Target, a bacterial DUF2087 domain-containing protein: MSRDPIEGYFDREGRLMLWPSRKRGDLRQLVLKRLIARFEPEREYSEMEVNAILKAAHTFEDPALLRRELFDGGFLDRLPDGSRYRRIISEDDASPPA
Starting design, an antibody Fv, with each chain numbered sequentially from its own first residue and marked H: (heavy) or L: (light): VH: EVKLHQSGAELVNPGASVKISCKAPGYNLTSRAFEWVKQRPGHGLEWIGEILLKIGRANYNEKFKDKATFTADTSSNTAYMQLSSLTSDDSAVYYCAKGLFEYWGQGTTVTVSS VL: DIELTQSPSSMYASLGERVTITCKASQDISNLLNWFQQKPGKSPKTLIYHTTELADGVPSRFSGSGSGQDYSLIISSLEFEDMGIYYCLQYNNYPYTFGGGTKLELK

Modelled complex:
């Protein structure tokens, strides 16, 4: 009954198994939205820390691809020194604590 | 197929400025960086920098930080590069690109008269 | 800055020949590398992005491979329309840098 268009891209542990075709940019955006949820909104990360989170989040051994896509898609900010990252906060992500 | 459209060729005097446009019709301007590239005969391709519209920040190659200024108009899906204080070394073809360099504009030739 | 060294800088090849062009990075670039073709008077056209992914509309005779510092573009059977200049680009580190190009000419 699920209407989740990216359900088949994740395993039962919630890890991304396959990066969608580039012709499916719509699916790529949904995947990236799910991946960014593993990052804390108020924390800086080194590149190694970002890669470690992404390695735990997918199965095909390409954290650099996912890191770059998160950055290019506007989900991660690469700070001006080029070595640190921060999650970009949208209005939808800024839910009040409850 | 995404096509980037750049403004036409420019013939300008030394010391002047020029503004090059790059339009990405039907493409979400805010989701990806616009990249700018310079090509001179015999000098290959040089990355000038990028504009990250969702973040509102430009990143420049240090070599060009005092030469180029990037802006954008999200309502028209158009990015701009202004080149200032033009010299003969600025005579080149300038390209825009998007989608991690997957899509390229047709190029804009700038000729600075000597 | 990361240097990309392309080899050869120019070459002659015959129709139907297998052509290999290499791009060596001065440090690990984690497969964040694209290949482009440029014909005289034209803009670059993307052949391969992310080391191995064939761009839309590019013939299957083109392929890419590599990892770490060492990358290759392969044309399995050269066609007349494949003449031009080939460039690699890394986008792992600022500033992004291009290789010096490989000019491919018909023998």
């Amino acid at each position: 009954m699920s209407r989740d268009p990216i359900e088949g891209y994740f395993d039962r542990e919630g890890r991304l198994m396959l990066w969608p075709s580039r012709k499916r940019g719509d699916l790529r955006q949904l995947v990236l939205k799910r991946l960014i949820a593993r990052f804390e909104p108020e924390r800086e990360y080194s590149e190694m820390e970002v890669n470690a989170i992404l390695k735990a989040a997918h199965t095909f051994e390409d954290p650099a691809l996912l890191r770059r896509e998160l950055f290019d898609g506007g989900f991660l900010d690469r700070l001006p020194d080029g070595s640190r990252y921060r999650r970009i906060i949208s209005e939808d992500d800024a839910s009040p604590p409850a | 197929e995404v096509k980037l459209h750049q403004s036409g060729a420019e013939l300008v005097n030394p010391g002047a400025s020029v503004k090059i446009s790059c339009k990405a019709p039907g493409y979400n301007l805010t989701s990806r960086a616009f990249e700018w590239v310079k090509q001179r005969p015999g000098h290959g391709l040089e990355w000038i920098g990028e504009i990250l519209l969702k973040i509102g920040r430009a990143n420049y190659n240090e070599k060009f930080k005092d030469k180029a200024t990037f802006t954008a108009d999200t309502s028209s899906n158009t990015a701009y590069m202004q080149l200032s204080s033009l010299t003969s070394d600025d005579s080149a073809v300038y390209y825009c690109a998007k989608g991690l360099f997957e899509y390229w504009g047709q190029g804009t030739t700038v000729t600075v008269s000597s | 800055d990361i240097e990309l060294t392309q080899s050869p800088s120019s070459m002659y090849a015959s129709l139907g020949e297998r052509v290999t062009i290499t791009c060596k990075a001065s440090q690990d670039i984690s497969n964040l590398l694209n290949w482009f073709q440029q014909k005289p008077g034209k803009s670059p056209k993307t052949l391969i992005y992310h080391t191995t992914e064939l761009a839309d509309g590019v013939p299957s005779r083109f392929s890419g491979s590599g990892s770490g510092q060492d990358y290759s573009l392969i044309i399995s059977s050269l066609e007349f329309e494949d003449m031009g200049i080939y460039y690699c680009l890394q986008y792992n580190n600022y500033p992004y840098t291009f290789g010096g190009g490989t000019k491919l000419e018909l023998k």

All structures and binding effects described here are computed predictions, not experimental findings.

### Mutant 1: H:L52M + L:D56N

The first mutant, H:L52M + L:D56N, is predicted to be neutral, and the starting design remains the running best. H:Leu52, in CDR-H2, rests against Phe71 of the target, and H:Met52 does the same. L:Asp56, in CDR-L2, has only slight contact with the target's Arg22 and Lys23; L:Asn56 keeps a slight contact with Lys23 alone. The likely reason is that methionine is close to leucine in size and polarity, while position L:56 has little contact to lose.

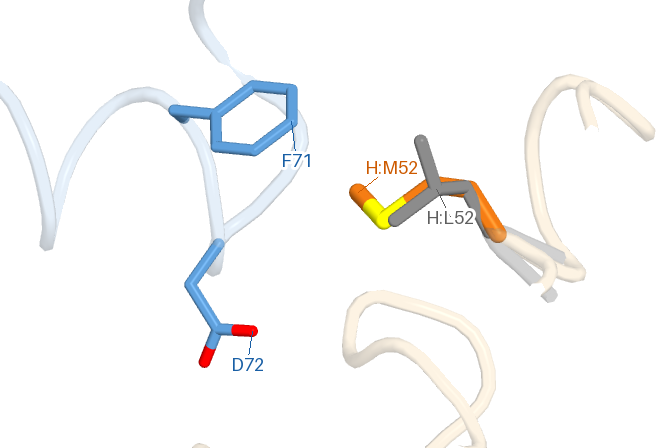
H:L52M in close-up, with the old side chain in gray, the new one in orange and target residues Phe71 and Asp72 in blue. Each close-up shows one of several predicted models, with close polar atoms joined by dashes; the text counts only contacts that most of the models share.

### Mutant 2: L:Y94G

L:Y94G is also predicted to be neutral, so the starting design stays in place. L:Tyr94, in CDR-L3, lies against Arg78 of the target, and glycine, having no side chain, leaves only a slight contact there. The contact of H:Leu52 with Phe71 is lost as well. In exchange, H:Ser31 gains a hydrogen bond to the backbone of Gly73, and H:Ala33 pairs with Asp72, backbone to backbone. These gains may offset the losses.

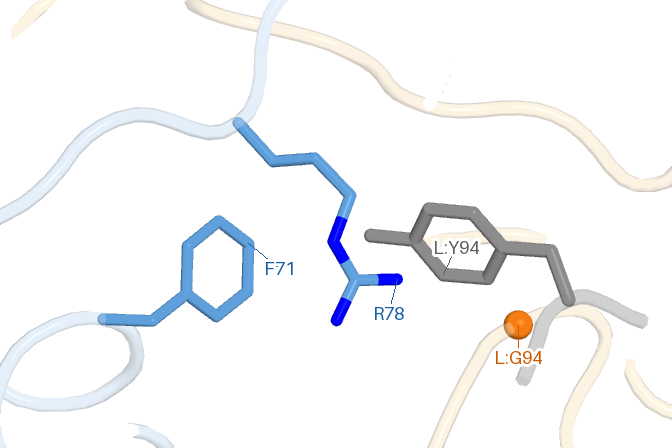
L:Y94G in close-up, with target residues Phe71 and Arg78.

### Mutant 3: H:L52I + L:S30H + L:N92T

The triple mutant H:L52I + L:S30H + L:N92T is expected to reduce affinity strongly, and it is not carried forward. Before the change, H:Leu52 touches Phe71, L:Ser30 in CDR-L1 lies near Ala64, and L:Asn92 in CDR-L3 hydrogen-bonds to Arg67. The model finds no reliable placement for the mutant, so its new contacts cannot be described. Nor can the loss be assigned to any one of the three mutations.

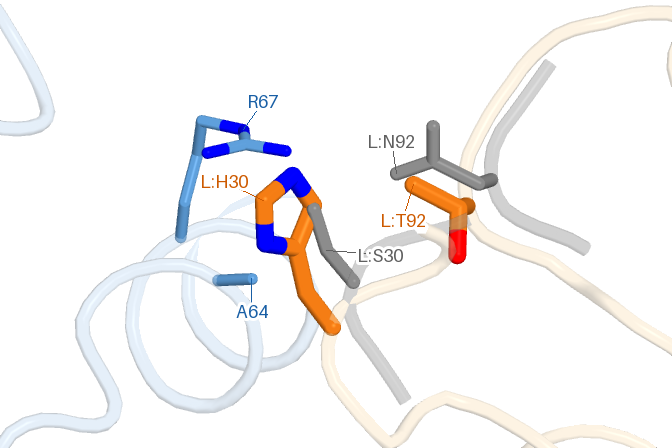
L:N92T and L:S30H in close-up, with target residues Ala64 and Arg67.

### Mutant 4: L:Y94R

L:Y94R is predicted to be strongly deleterious, and the starting design is kept. The residue it replaces, L:Tyr94, sits against the target's Arg78. No trustworthy pose emerges for the arginine. Since glycine is tolerated here, losing the tyrosine is probably not the problem; a positive charge brought close to Arg78 is a more plausible one.

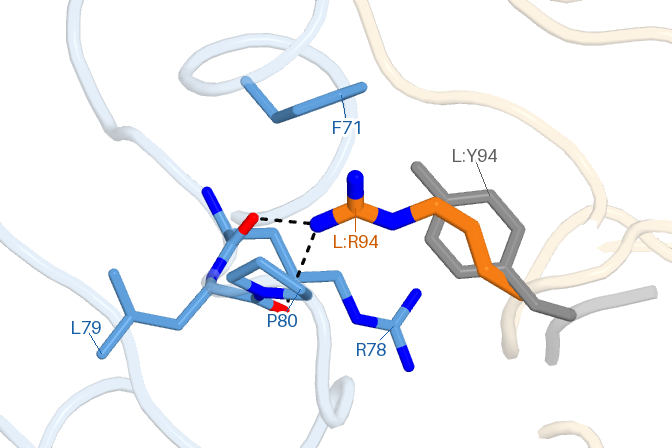
L:Y94R in close-up, with target residues Phe71, Arg78, Leu79 and Pro80.

### Mutant 5: H:T30Y

H:T30Y is expected to enhance affinity, and it becomes the running best. H:Thr30, in CDR-H1, has no lasting contact with the target. H:Tyr30 lies against Gly25, Asp26 and Gln29, and its backbone hydrogen-bonds to Gln29. Nearby, H:Arg32 now meets Gly73, H:Glu50 meets Phe71 and H:Lys54 meets Ile88. A larger, aromatic side chain probably covers a patch of target that threonine is too small to reach.

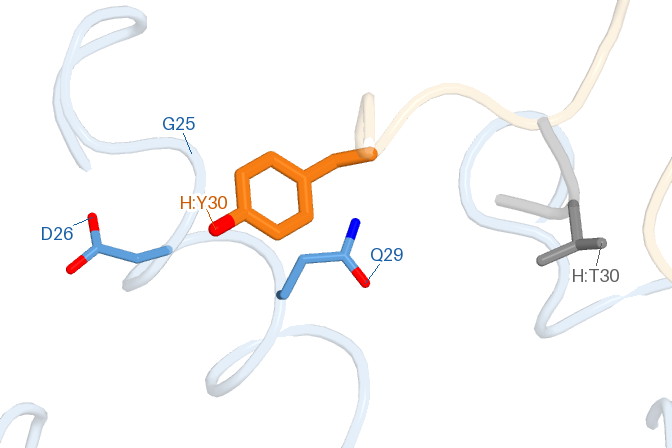
H:T30Y in close-up, with the old binder laid onto the new pose and target residues Gly25, Asp26 and Gln29.

### Mutant 6: H:Y30L + L:L32Y + L:E53W

Built on the H:Tyr30 design, H:Y30L + L:L32Y + L:E53W is predicted to be strongly deleterious and is set aside. Three established contacts are altered at once: H:Tyr30 on Gly25, Asp26 and Gln29; L:Leu32, in CDR-L1, on Ala64 and Arg68; and L:Glu53, in CDR-L2, which lies against Arg22 and forms a salt bridge with Arg28. The mutant's pose is too uncertain to read. Removing a negative charge from beside two arginines may contribute, but the mutations are not separated.

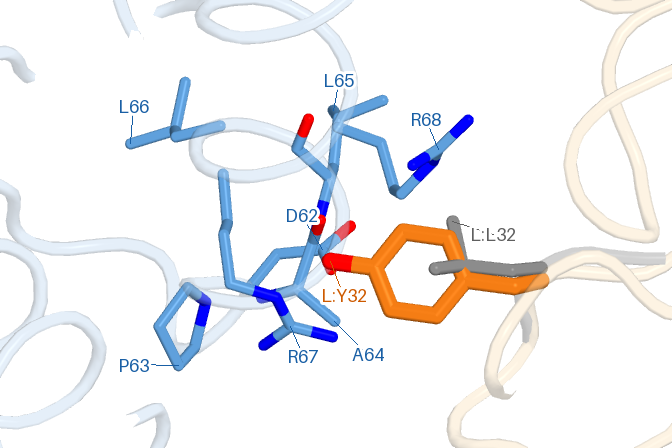
L:L32Y in close-up, laid onto the earlier design's pose, with target residues Asp62 to Arg68.

### Mutant 7: H:R32P

H:R32P is expected to reduce affinity strongly, leaving the H:Tyr30 design as the running best. H:Arg32, in CDR-H1, pairs with Asp72 of the target, backbone to backbone, and its side chain lies over Gly73 and Gly74. With proline the model settles on no dependable pose. Proline restricts the backbone and removes the positive charge, so it probably disturbs a stretch of loop that binds through its backbone.

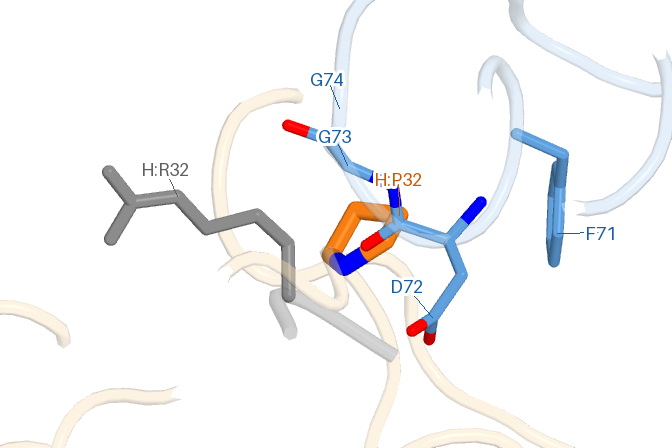
H:R32P in close-up, laid onto the earlier design's pose, with target residues Phe71, Asp72, Gly73 and Gly74.

### Mutant 8: L:T51A

L:T51A is predicted to be neutral, and the running best is unchanged. Neither L:Thr51, in CDR-L2, nor the alanine that replaces it makes a lasting contact with the target. A small trim at a position that takes no direct part in binding would be expected to matter little.

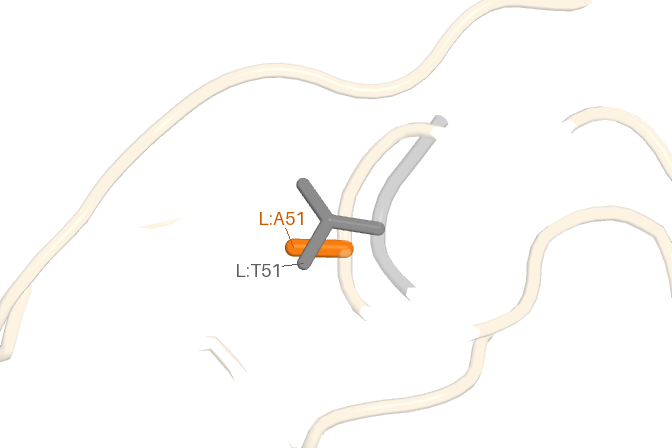
L:T51A in close-up, where no target residue is near enough to be drawn.

### Mutant 9: H:L52W

H:L52W is predicted to be deleterious, and the running best stands. In this design H:Leu52 has only light contact with Phe71, Gly74, Asp77 and Ile88. H:Trp52 presses more fully against Phe71 and Asp72, yet H:Tyr30 loses its contacts with Gly25 and Asp26 and its backbone hydrogen bond to Gln29. The bulk of tryptophan probably gains local contact at the expense of the neighboring loop.

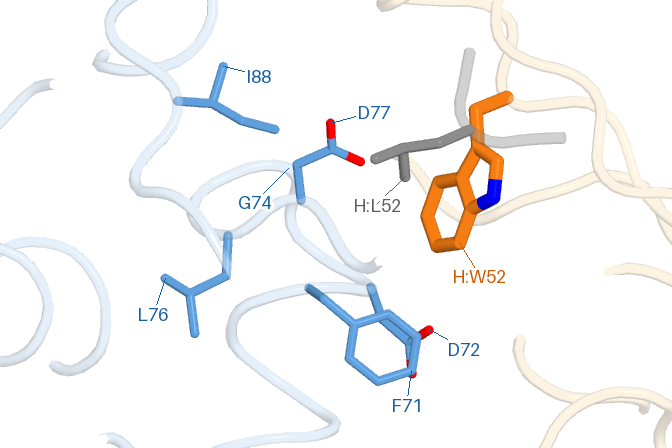
H:L52W in close-up, with target residues Phe71, Asp72, Gly74, Leu76, Asp77 and Ile88.

### Mutant 10: L:S30H + L:N92R

The pair L:S30H + L:N92R is expected to reduce affinity, so it is not kept. L:His30 rests on Ala64, which L:Ser30 only grazes. L:Asn92 gives up a side-chain hydrogen bond to Arg67 and a backbone one to Arg78; L:Arg92 forms a salt bridge with Glu47 but lies near Arg67, a like charge. On the heavy chain, H:Tyr30, H:Glu50 and H:Lys54 each lose a contact. The new salt bridge apparently does not compensate, though the two mutations cannot be told apart.

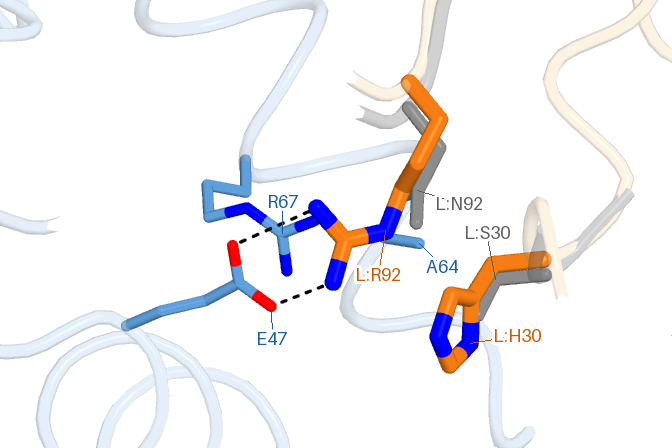
L:N92R and L:S30H in close-up, with target residues Glu47, Ala64 and Arg67.

### Mutant 11: H:S31D + H:I55V

H:S31D + H:I55V is predicted to be deleterious, and the running best holds. H:Ser31, in CDR-H1, hydrogen-bonds to Asp72 of the target; H:Asp31 keeps only faint contact there. H:Ile55, in CDR-H2, touches Asp77 and Ile88, while the smaller valine reaches Ile88 alone. H:Tyr30 also loses its contacts with Gly25, Asp26 and Gln29. Repulsion between H:Asp31 and Asp72 is a reasonable suspect, but the shared result leaves each mutation's part open.

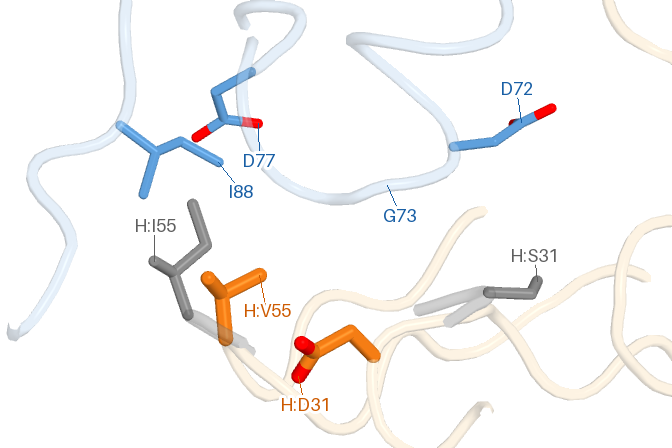
H:I55V and H:S31D in close-up, with target residues Asp72, Gly73, Asp77 and Ile88.

### Mutant 12: L:N92S

L:N92S is predicted to be neutral and does not replace the running best. L:Ser92 loses the side-chain hydrogen bond that L:Asn92 makes to Arg67, but keeps the backbone hydrogen bond to Arg78. H:Lys54 also loses its contacts with Gly74 and Ile88. These losses alone do not explain an unchanged prediction; the retained backbone bond and the small, polar character of serine may help.

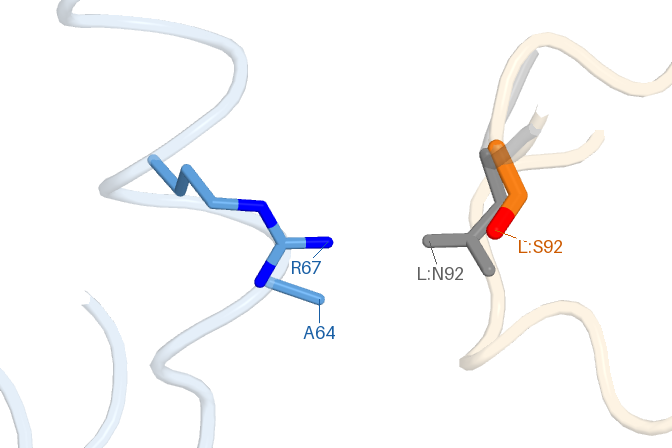
L:N92S in close-up, with target residues Ala64 and Arg67.

### Mutant 13: H:L52N + L:Y94G

H:L52N + L:Y94G is expected to enhance affinity and becomes the running best. Where H:Leu52 makes only light contact, H:Asn52 hydrogen-bonds to the backbone of Phe71 and Asp72. L:Gly94 gives up the contacts of L:Tyr94 with Arg78 and Gly82. H:Tyr30 shifts, exchanging contacts with Asp26 and Gln29 for Arg28, and H:Ala33 pairs with Asp72 through the backbone. A polar side chain that can bond to exposed backbone is a likely source of the gain. L:Y94G alone was neutral, but in an earlier design, so its share here is unsettled.

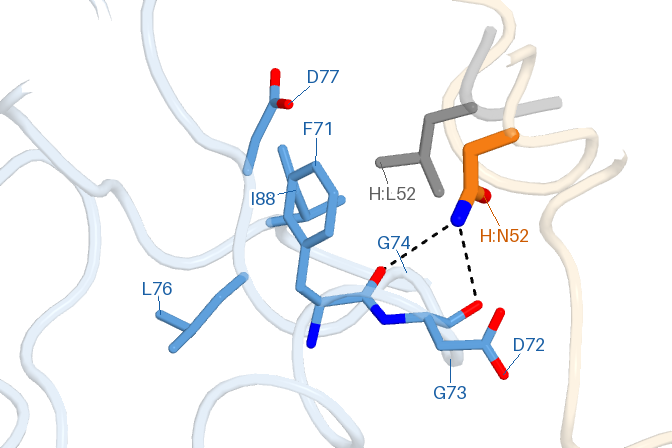
H:L52N in close-up, with target residues Phe71, Asp72, Gly73, Gly74, Leu76, Asp77 and Ile88.

### Mutant 14: H:N59V + L:L32Y

H:N59V + L:L32Y is predicted to be strongly deleterious, and the H:Asn52, L:Gly94 design is retained. H:Asn59, in CDR-H2, lies at the edge of Phe71 and Arg78, while L:Leu32 is in firm contact with Ala64, Leu65 and Arg68. The mutant yields no pose worth interpreting. Tyrosine may be too large or too polar for the site leucine fills, but H:N59V could equally be responsible.

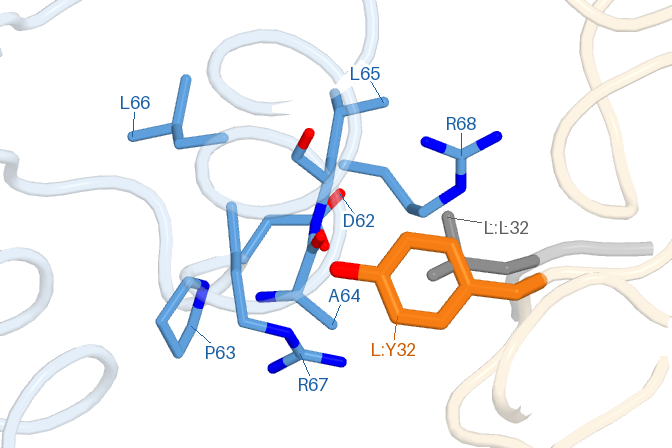
L:L32Y in close-up, laid onto the earlier design's pose, with target residues Asp62 to Arg68.

### Mutant 15: H:L100D + L:S30E + L:N93K

H:L100D + L:S30E + L:N93K is expected to enhance affinity and is carried forward as the running best. H:Leu100, in CDR-H3, lies against Glu69 and Asp72; H:Asp100 instead forms a salt bridge with Arg68, despite the like charges of Glu69 and Asp72 nearby. L:Glu30 forms a salt bridge with Arg67, and L:Lys93, in CDR-L3, one with Glu47. H:Glu35 also gains a salt bridge with Arg68. Pairing opposite charges probably outweighs the like charges close by, though the three mutations are not tested separately.

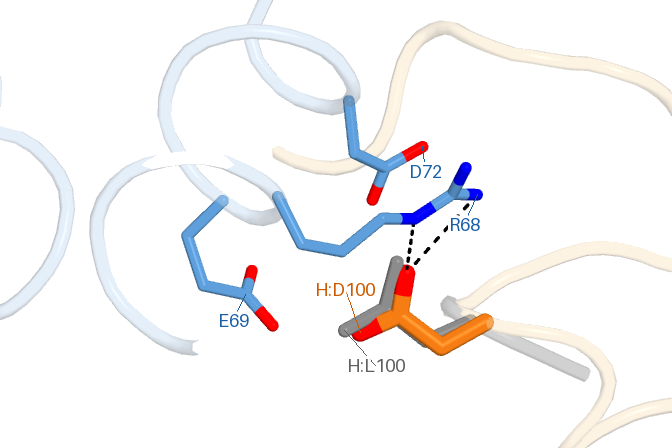
H:L100D in close-up, with target residues Arg68, Glu69 and Asp72.

### The best design

The last mutant is the overall best, and it is predicted to bind far better than the starting design. It carries H:T30Y, H:L52N, H:L100D, L:S30E, L:N93K and L:Y94G.

Final design: VH: EVKLHQSGAELVNPGASVKISCKAPGYNLYSRAFEWVKQRPGHGLEWIGEINLKIGRANYNEKFKDKATFTADTSSNTAYMQLSSLTSDDSAVYYCAKGDFEYWGQGTTVTVSS VL: DIELTQSPSSMYASLGERVTITCKASQDIENLLNWFQQKPGKSPKTLIYHTTELADGVPSRFSGSGSGQDYSLIISSLEFEDMGIYYCLQYNKGPYTFGGGTKLELK

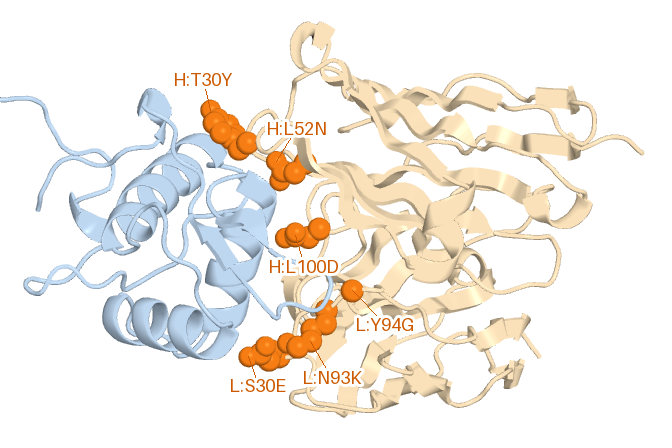
The whole final complex, with the target in pale blue, the binder in pale orange and the side chains that differ from the start as orange spheres.

### What this target wants from a binder

The predictions favor a binder that matches the target's dense charges. Arg22, Arg67 and Arg68 call for acidic partners, supplied in the final model by H:Glu102 and L:Asp56, L:Glu30, and H:Glu35 and H:Asp100. Asp77, Glu47 and Asp93 call for basic ones: H:Arg57, L:Lys93 and H:Lys54. The benefit of the three charged residues added last is known only for the set.

In CDR-H1, the predictions favor a large aromatic residue at H:30, the clearest single gain. They also favor keeping H:Arg32, whose backbone pairs with Asp72, and avoiding proline there. H:Ser31 bonds to Asp72, and an acidic residue in its place is suspect.

At H:52, methionine is tolerated and tryptophan is unfavorable. Asparagine, which reaches the backbone of Phe71, looks best, although it was tried only alongside L:Y94G. H:Ile55 provides nonpolar contact with Phe71 and Ile88 and is worth keeping.

On the light chain, L:Leu32 suits the surface of Ala64 and Arg68; tyrosine there appears only in combinations that fare badly. L:94 accepts glycine but not arginine, beside Arg78. L:92 tolerates serine, while arginine, tested only in a pair, is doubtful near Arg67. The broad caution is to avoid placing a charge beside its like unless an opposite charge is also within reach, and to avoid bulk that displaces H:Tyr30.